User: The target is dihydromonapterin reductase from Gammaproteobacteria.

Target sequence: MKSLTPALRAIIHNASEWKPETRDTALCDTLQAMMQVHVAAPYLLNHELESLLRGHGQAGSDIIHLTDYVAERGSDKHIAYAASKAALENMTLSFALKLAPEVKVNAIAPALIMFNTDDDADYRQRSLNKSLMKIAPGEQEIVRLVEYLLASRYVTGRSHAVDGGRHLR

Starting nanobody, numbered sequentially along the chain: QVQLVESGGGLVRPGGSLRLSCAASGSTSRNILTGWYRQAPGKQRELVARIFSSGITDYADSVKGRFTISRDNAKNAVYLQMNSLKPEDTAVYYCNALYFDGELTQYWGQGTQVTVSS

The predicted pose of the binder on its target:
């Protein structure tokens, strides 16, 4: 998109890739990929689009980072991924400080939201058992939160977990 | 994949009315919001009106009281009724929509010209 793109009311960073650390992938490549997608790309885009986001005047603008509940809990199987999402959580704070009051900056930190059609019954049951609420709530949980954040005049610099209490397990 | 198709633009005299339509196709994803933006020559694109899936609406100050955004869920369409049009409303009007289906994606229409001139 060219630097002359019209002023936008919201930028939502949701490019995400999740790869387990496996024996088939060099550790450096995994780390670089996770940091590029979850950290470098949002960092550069937020800076590049800053003037466009501030151009809305009194209406205000939003940046939303899609993070992950593991960012604050950690993961023994997805260390590079969790680290990259933790960096994105901190960037939420830093950009909120930098861009206030013209631009609100928040994160959404999900756990299980919905299953793929290919997920078998045993996998589904094990996954449901990992949270306190024991459901896959579906897309509407994210939709309602995004609506709340975009409509708010006051909420900025926060990570909003949608994890069914999994962070406590 | 979502495709947005705008229609209803044209030439009108000052004080006239137009109704823009934005029809969405090609997706089972959840719409979060749909809005109208406009860009006049030499100016930045600006928000005109937006409507959330919940029905909450938001308007630019310059169009409040004259423009109304609405949604028809059965037709998967969003409308912008533009009344009391002024020459300064002349612009290309773009539909924009935000969807979620595991990731958040914005889509833009190609734009429709609105010209208000005597």

Expert: All structures and binding effects here are computed, not measured, and may be mistaken.

User: What does Phe100Tyr do in the nanobody's CDR3?

Expert: Phe100 rests against target Glu139, Ile142 and Val143. Predicted affinity rises, making this candidate the reference, the design that further mutations build on. Tyrosine keeps those contacts, and binder Arg30 gains a salt bridge to Glu139. A ring with a hydroxyl may suit this partly polar patch.

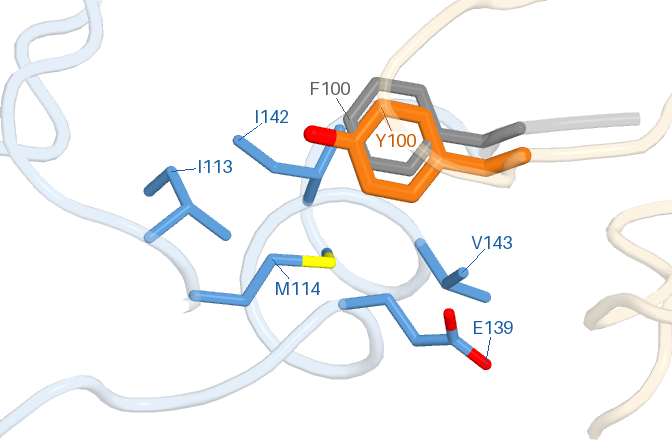
Phe100Tyr, with the old side chain gray, the new one orange, and target residues including Glu139, Ile142 and Val143 blue. These views use one predicted model apiece and draw its polar contacts as dashes; a bond that most other predictions lack is treated as absent in the text.

User: And Leu33Ile in CDR1?

Expert: Leu33 grazes target Leu150. The predicted effect is negative, so leucine stays. No reliable binding arrangement emerges, leaving the cause unclear.

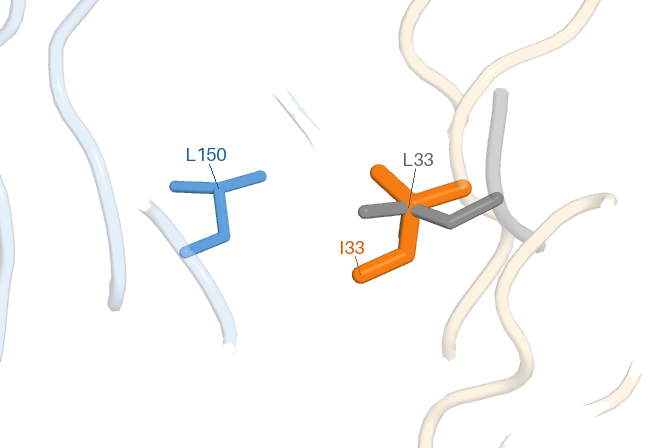
Leu33Ile beside target Leu150.

User: What about Ile56Leu in CDR2?

Expert: Ile56 lightly touches target Glu147. The mutation is predicted to be helpful and joins the reference. Leucine brushes target Glu147 and Ala151, while binder framework Arg45 gains contact with target Pro6. These small changes offer no clear explanation.

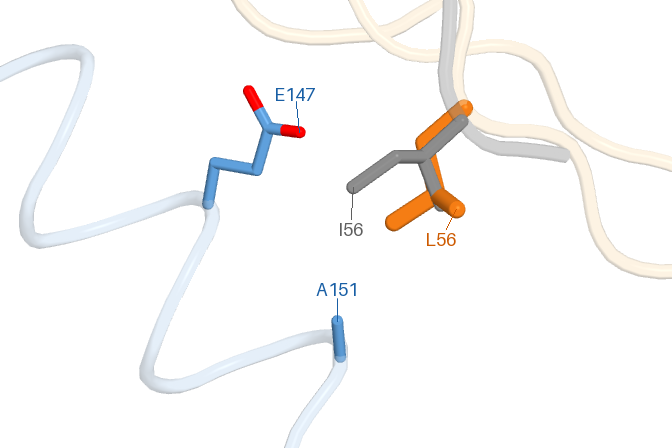
Ile56Leu near target Glu147 and Ala151.

User: How does Phe52Lys fare in the same loop?

Expert: Phe52 lies against target Glu147, Leu150 and Ala151. Predicted affinity falls sharply, and Phe52 stays. The candidate cannot be placed with confidence; a flexible, charged chain probably covers this largely nonpolar helical surface poorly.

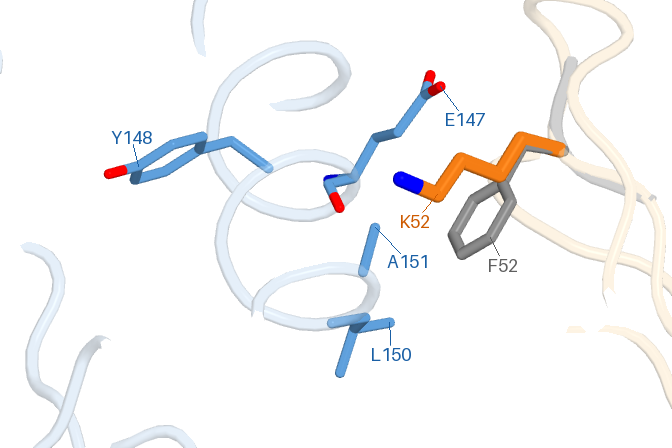
Phe52Lys overlaid on the reference pose, near target Glu147, Leu150 and Ala151.

User: Suppose Ser29Gly, Arg30Lys and Leu33Tyr in CDR1 come with Thr105Asn in CDR3?

Expert: Arg30 contacts target Glu139 and Val143 and hydrogen-bonds to Gln140. Leu33 grazes target Leu150, while Ser29 and Thr105 have no steady partner. The predicted effect is positive, and all four enter the reference.

Tyr33 sits more fully against Leu150, Lys30 keeps the packing without the hydrogen bond, Gly29 skims Glu139, and Asn105 remains free. Binder Leu56 settles against target Glu147, while Phe52 and Tyr100 lose their packing with target Ala151 and Val143, respectively. Better coverage of Leu150 may contribute, but no mutation is isolated.

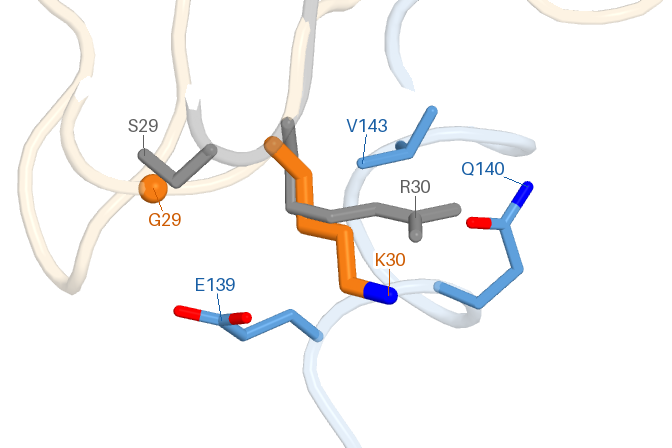
Arg30Lys and Ser29Gly near target Glu139, Gln140 and Val143.

User: What of Asn31Leu and Ile32Val in CDR1, plus Asp101His and Gly102Arg in CDR3?

Expert: Ile32 rests on target Val143 and Val146. Asn31, Asp101 and Gly102 only brush target Val143, Glu139 and Leu66, respectively. Predicted affinity rises, and this candidate becomes the reference.

Leu31 and Val32 preserve the earlier contacts. His101 meets target Met114 and Glu139, hydrogen-bonding to the latter, and Arg102 hydrogen-bonds to target Asn116. Binder Gln44 also reaches target His56. The new CDR3 bonds are a plausible cause, though the credit belongs to the set.

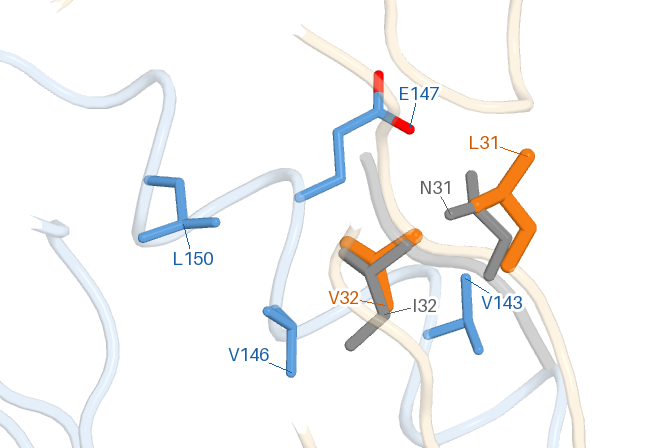
Ile32Val and Asn31Leu near target Val143 and Val146.

User: How about Tyr33Asn, Phe52Ile, Asn96Gln and Tyr100Arg?

Expert: Tyr33 and Phe52 share target Leu150, with Phe52 also on Glu147. Tyr100 covers target Glu139 and Ile142, and Asn96 in CDR3 has no stable contact. The combination is predicted to be very harmful and is dropped. No dependable complex emerges, perhaps because three aromatic rings leave the interface together.

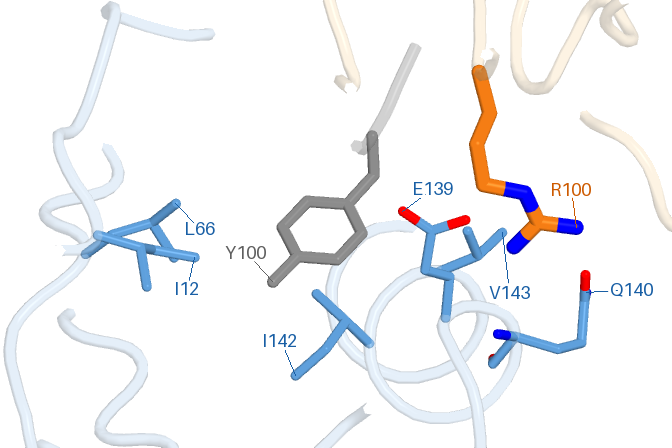
Tyr100Arg overlaid on the reference pose, near target Glu139, Ile142 and Val143.

User: What does Phe52Asn do?

Expert: The ring spans target Glu147 and Leu150. The predicted effect is strongly negative, so the reference stands. Asparagine keeps only Glu147, and binder Arg50 loses its hydrogen bond to the Leu150 backbone. Hydrogen bonding to Glu147 shifts from binder Ser54 to Ser53. The small polar residue seems unable to hold CDR2 against Leu150.

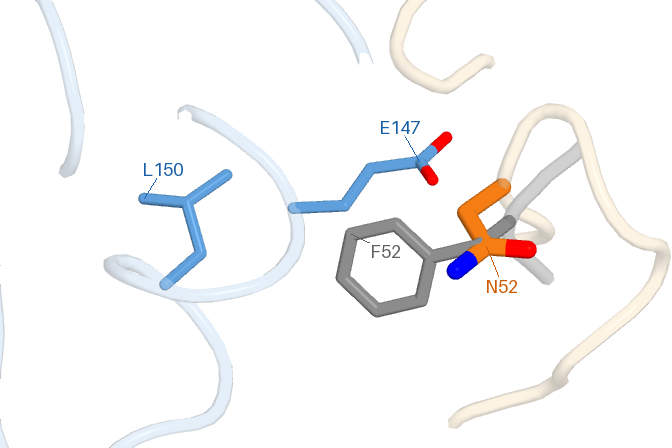
Phe52Asn beside target Glu147 and Leu150.

User: And Ser54Gly, Asn96Ser, Tyr100Leu and Leu104Met together?

Expert: Ser54 in CDR2 hydrogen-bonds to target Glu147. In CDR3, Asn96 is unengaged, Tyr100 meets target Glu139 and Ile142, and Leu104 nestles against target Ile64, Leu66 and Val146. Predicted affinity falls steeply, and none is kept. Without a trustworthy placement, losing the hydrogen bond and the ring are only possible causes.

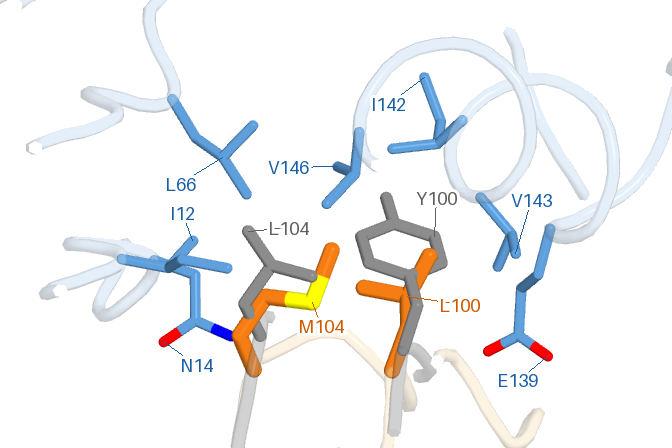
Leu104Met and Tyr100Leu near target Leu66, Glu139, Ile142 and Val146.

User: What happens with Tyr100Glu?

Expert: Tyr100 leans on target Glu139 and Ile142. The mutation is predicted to be very harmful, so tyrosine stays. The new geometry is uncertain, but glutamate would remove the ring and bring a negative charge near acidic Glu139.

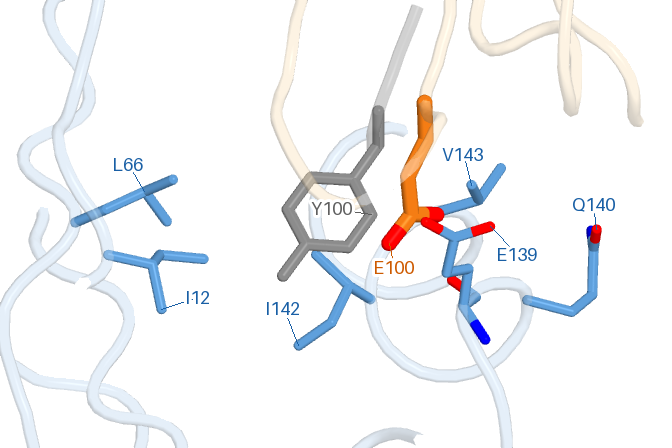
Tyr100Glu overlaid on the reference pose, near target Glu139 and Ile142.

User: And with Ser54Arg?

Expert: Ser54 forms a hydrogen bond with target Glu147. Predicted affinity falls a long way, and serine is retained. Although arginine could in principle pair with glutamate, the candidate finds no convincing fit. The site may be too tight for it.

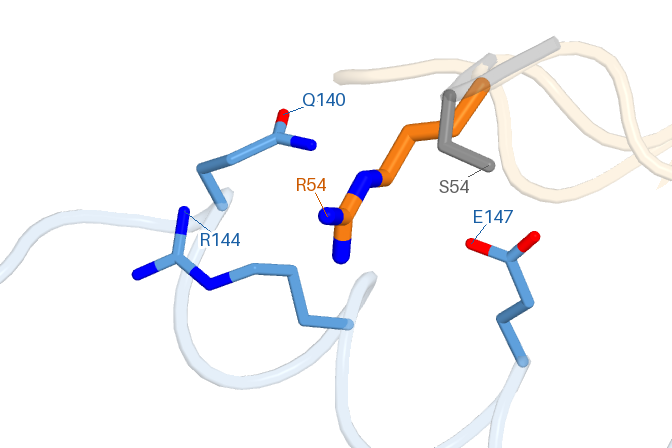
Ser54Arg near target Gln140, Arg144 and Glu147.

User: What about Tyr100Leu alone?

Expert: Tyrosine's target partners are again Glu139 and Ile142. The predicted effect is strongly negative, leaving the reference unchanged. Leucine touches both and adds Val143. Binder Arg102 gains a backbone hydrogen bond to Glu139, and binder Trp108 meets target Pro6. However, Glu139 loses its packing with binder Lys30 and its hydrogen bond with His101, and binder Gln44 leaves target His56. The ring may position its neighbours in a way leucine cannot.

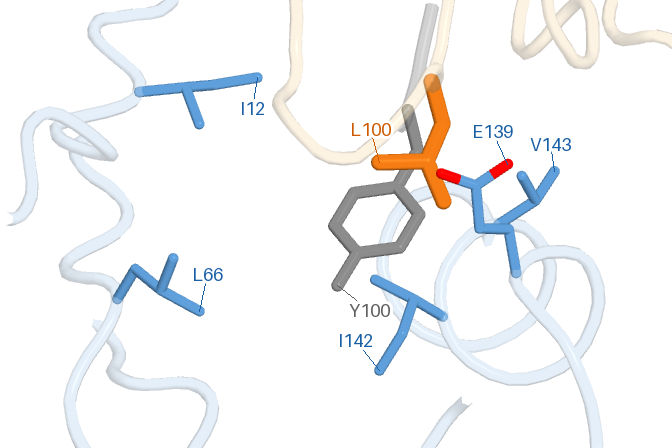
Tyr100Leu near target Glu139, Ile142 and Val143.

User: How does Phe52Val compare?

Expert: Phe52 covers target Glu147 and Leu150. Valine is predicted to be very harmful and is not adopted. It reaches only Glu147. Binder Ser53 and the Ser54 backbone gain hydrogen bonds to that residue, and binder Leu47 replaces Gln44 at target His56, but Arg50 again loses its bond to Leu150. Being nonpolar appears insufficient without the ring's reach.

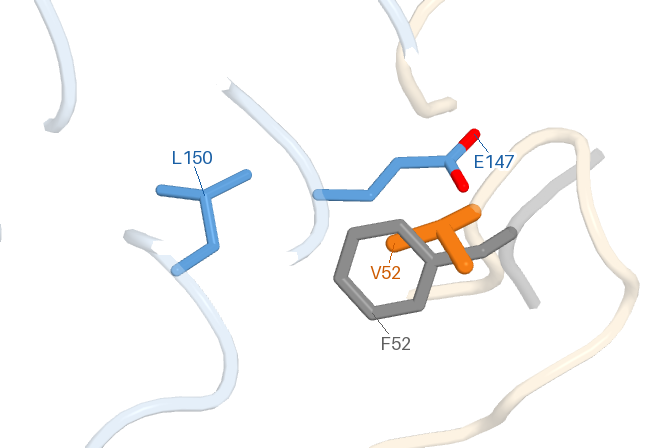
Phe52Val beside target Glu147 and Leu150.

User: What do Tyr33Arg, Leu56Tyr, Tyr100Asn and Arg102Ser do together?

Expert: On the target, Tyr33 contacts Leu150, Leu56 contacts Glu147, Tyr100 covers Glu139 and Ile142, and Arg102 bonds to Asn116. Predicted affinity falls greatly, so the reference holds. The complex is poorly defined; losing two established aromatic contacts may matter, but the effects cannot be separated.

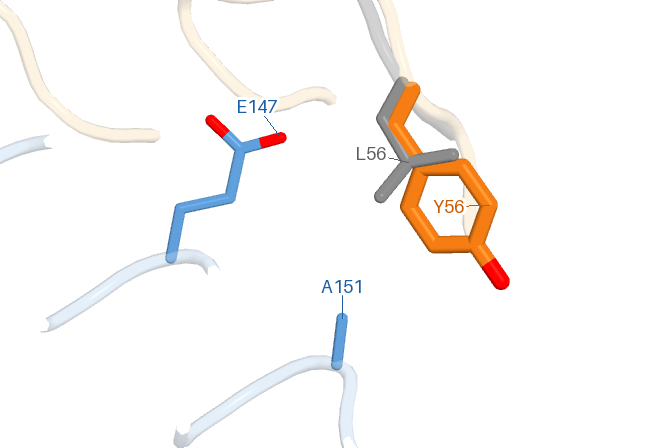
Leu56Tyr overlaid on the reference pose, near target Glu147 and Ala151.

User: And Ser54Lys, Tyr100Arg, Arg102Val and Leu104Phe?

Expert: Ser54 and Arg102 hydrogen-bond to target Glu147 and Asn116, respectively. Tyr100 sits on target Glu139 and Ile142, and Leu104 on Ile64, Leu66 and Val146. The predicted effect is very negative, and the set is discarded. Its contacts cannot be assigned reliably, though it disturbs binder positions 54 and 100, each sensitive on its own.

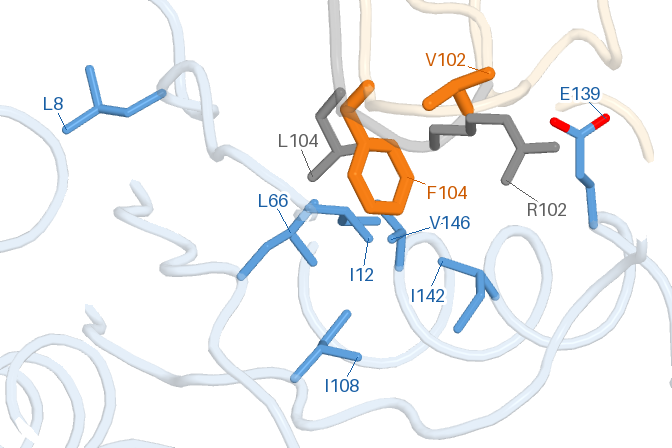
Leu104Phe and Arg102Val overlaid on the reference pose, near target Leu66, Ile142 and Val146.

User: What about Leu31Glu, Ser53Thr, Asn96Asp and Tyr100Gln?

Expert: Leu31 skims target Val143, Ser53 skims Gln140 and Val143, Asn96 has no steady partner, and Tyr100 covers target Glu139 and Ile142. This candidate is predicted to be very harmful to binding and is set aside. Glu31 and Thr53 brush Val143, Asp96 stays free, and Gln100 keeps tyrosine's partners while adding Val143. Binder His101 and Gln44 lose their packing with target Glu139 and His56, respectively. The missing ring or extra negative charge near an acidic helix could be responsible.

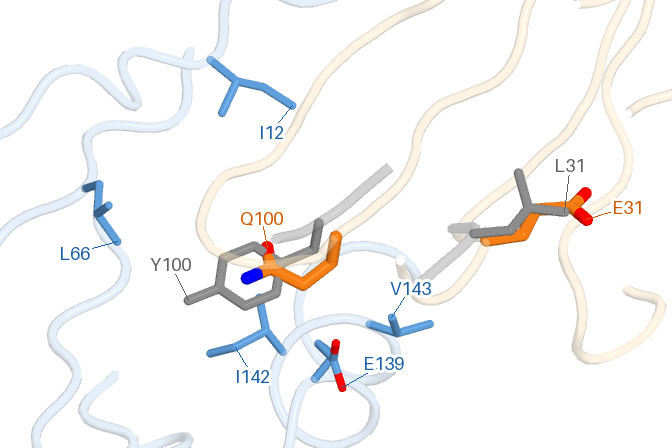
Tyr100Gln and Leu31Glu near target Glu139, Ile142 and Val143.

User: What does Lys30Leu do?

Expert: In the reference, Lys30 lies against target Glu139. The mutation is predicted to be harmless, with about the same affinity, so lysine stays. Leucine contacts target Glu139, Gln140 and Val143; binder Tyr100 regains Val143, and Arg102 adds a backbone hydrogen bond to Glu139. Positive charge seems dispensable here, and extra contacts need not bring a gain.

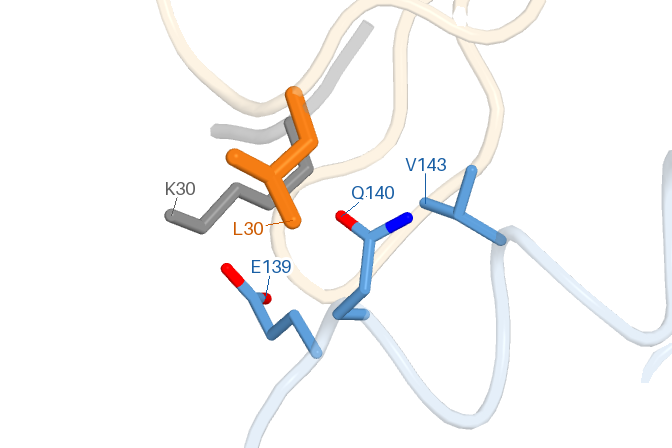
Lys30Leu near target Glu139, Gln140 and Val143.

User: Which design is best overall, and what does this target want?

Expert: The best carries Ser29Gly, Arg30Lys, Asn31Leu, Ile32Val, Leu33Tyr, Ile56Leu, Phe100Tyr, Asp101His, Gly102Arg and Thr105Asn. Its predicted binding is far better than the starting nanobody's, with a confidently modelled interface.

Its sequence: QVQLVESGGGLVRPGGSLRLSCAASGSTGKLVYTGWYRQAPGKQRELVARIFSSGLTDYADSVKGRFTISRDNAKNAVYLQMNSLKPEDTAVYYCNALYYHRELNQYWGQGTQVTVSS

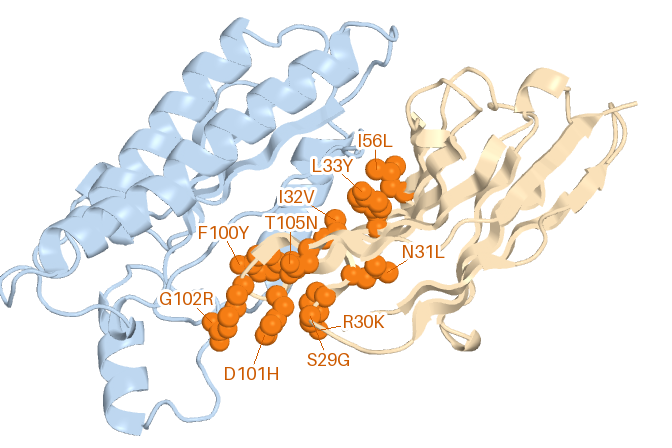
The whole complex, with the target pale blue, the binder pale orange and side chains that differ from the start as orange spheres.

The predictions favor aromatic side chains along the target's helical stretch from Glu139 to Ala151: binder Tyr100 over Glu139 and Ile142, and Phe52 over Glu147 and Leu150. They also favor a small hydrogen-bonding residue, serine, at binder position 54, and keeping Arg50 bonded to the Leu150 backbone.

Other contacts are supported less directly. Binder Val32, Tyr33 and Leu104 cover nonpolar target residues, while His101 and Arg102 offer hydrogen bonds to target Glu139 and Asn116. Binder position 30 accepts lysine or leucine. The predictions argue against nonaromatic replacements at 52 or 100, even hydrophobic ones, a long basic side chain at 54, and isoleucine at 33.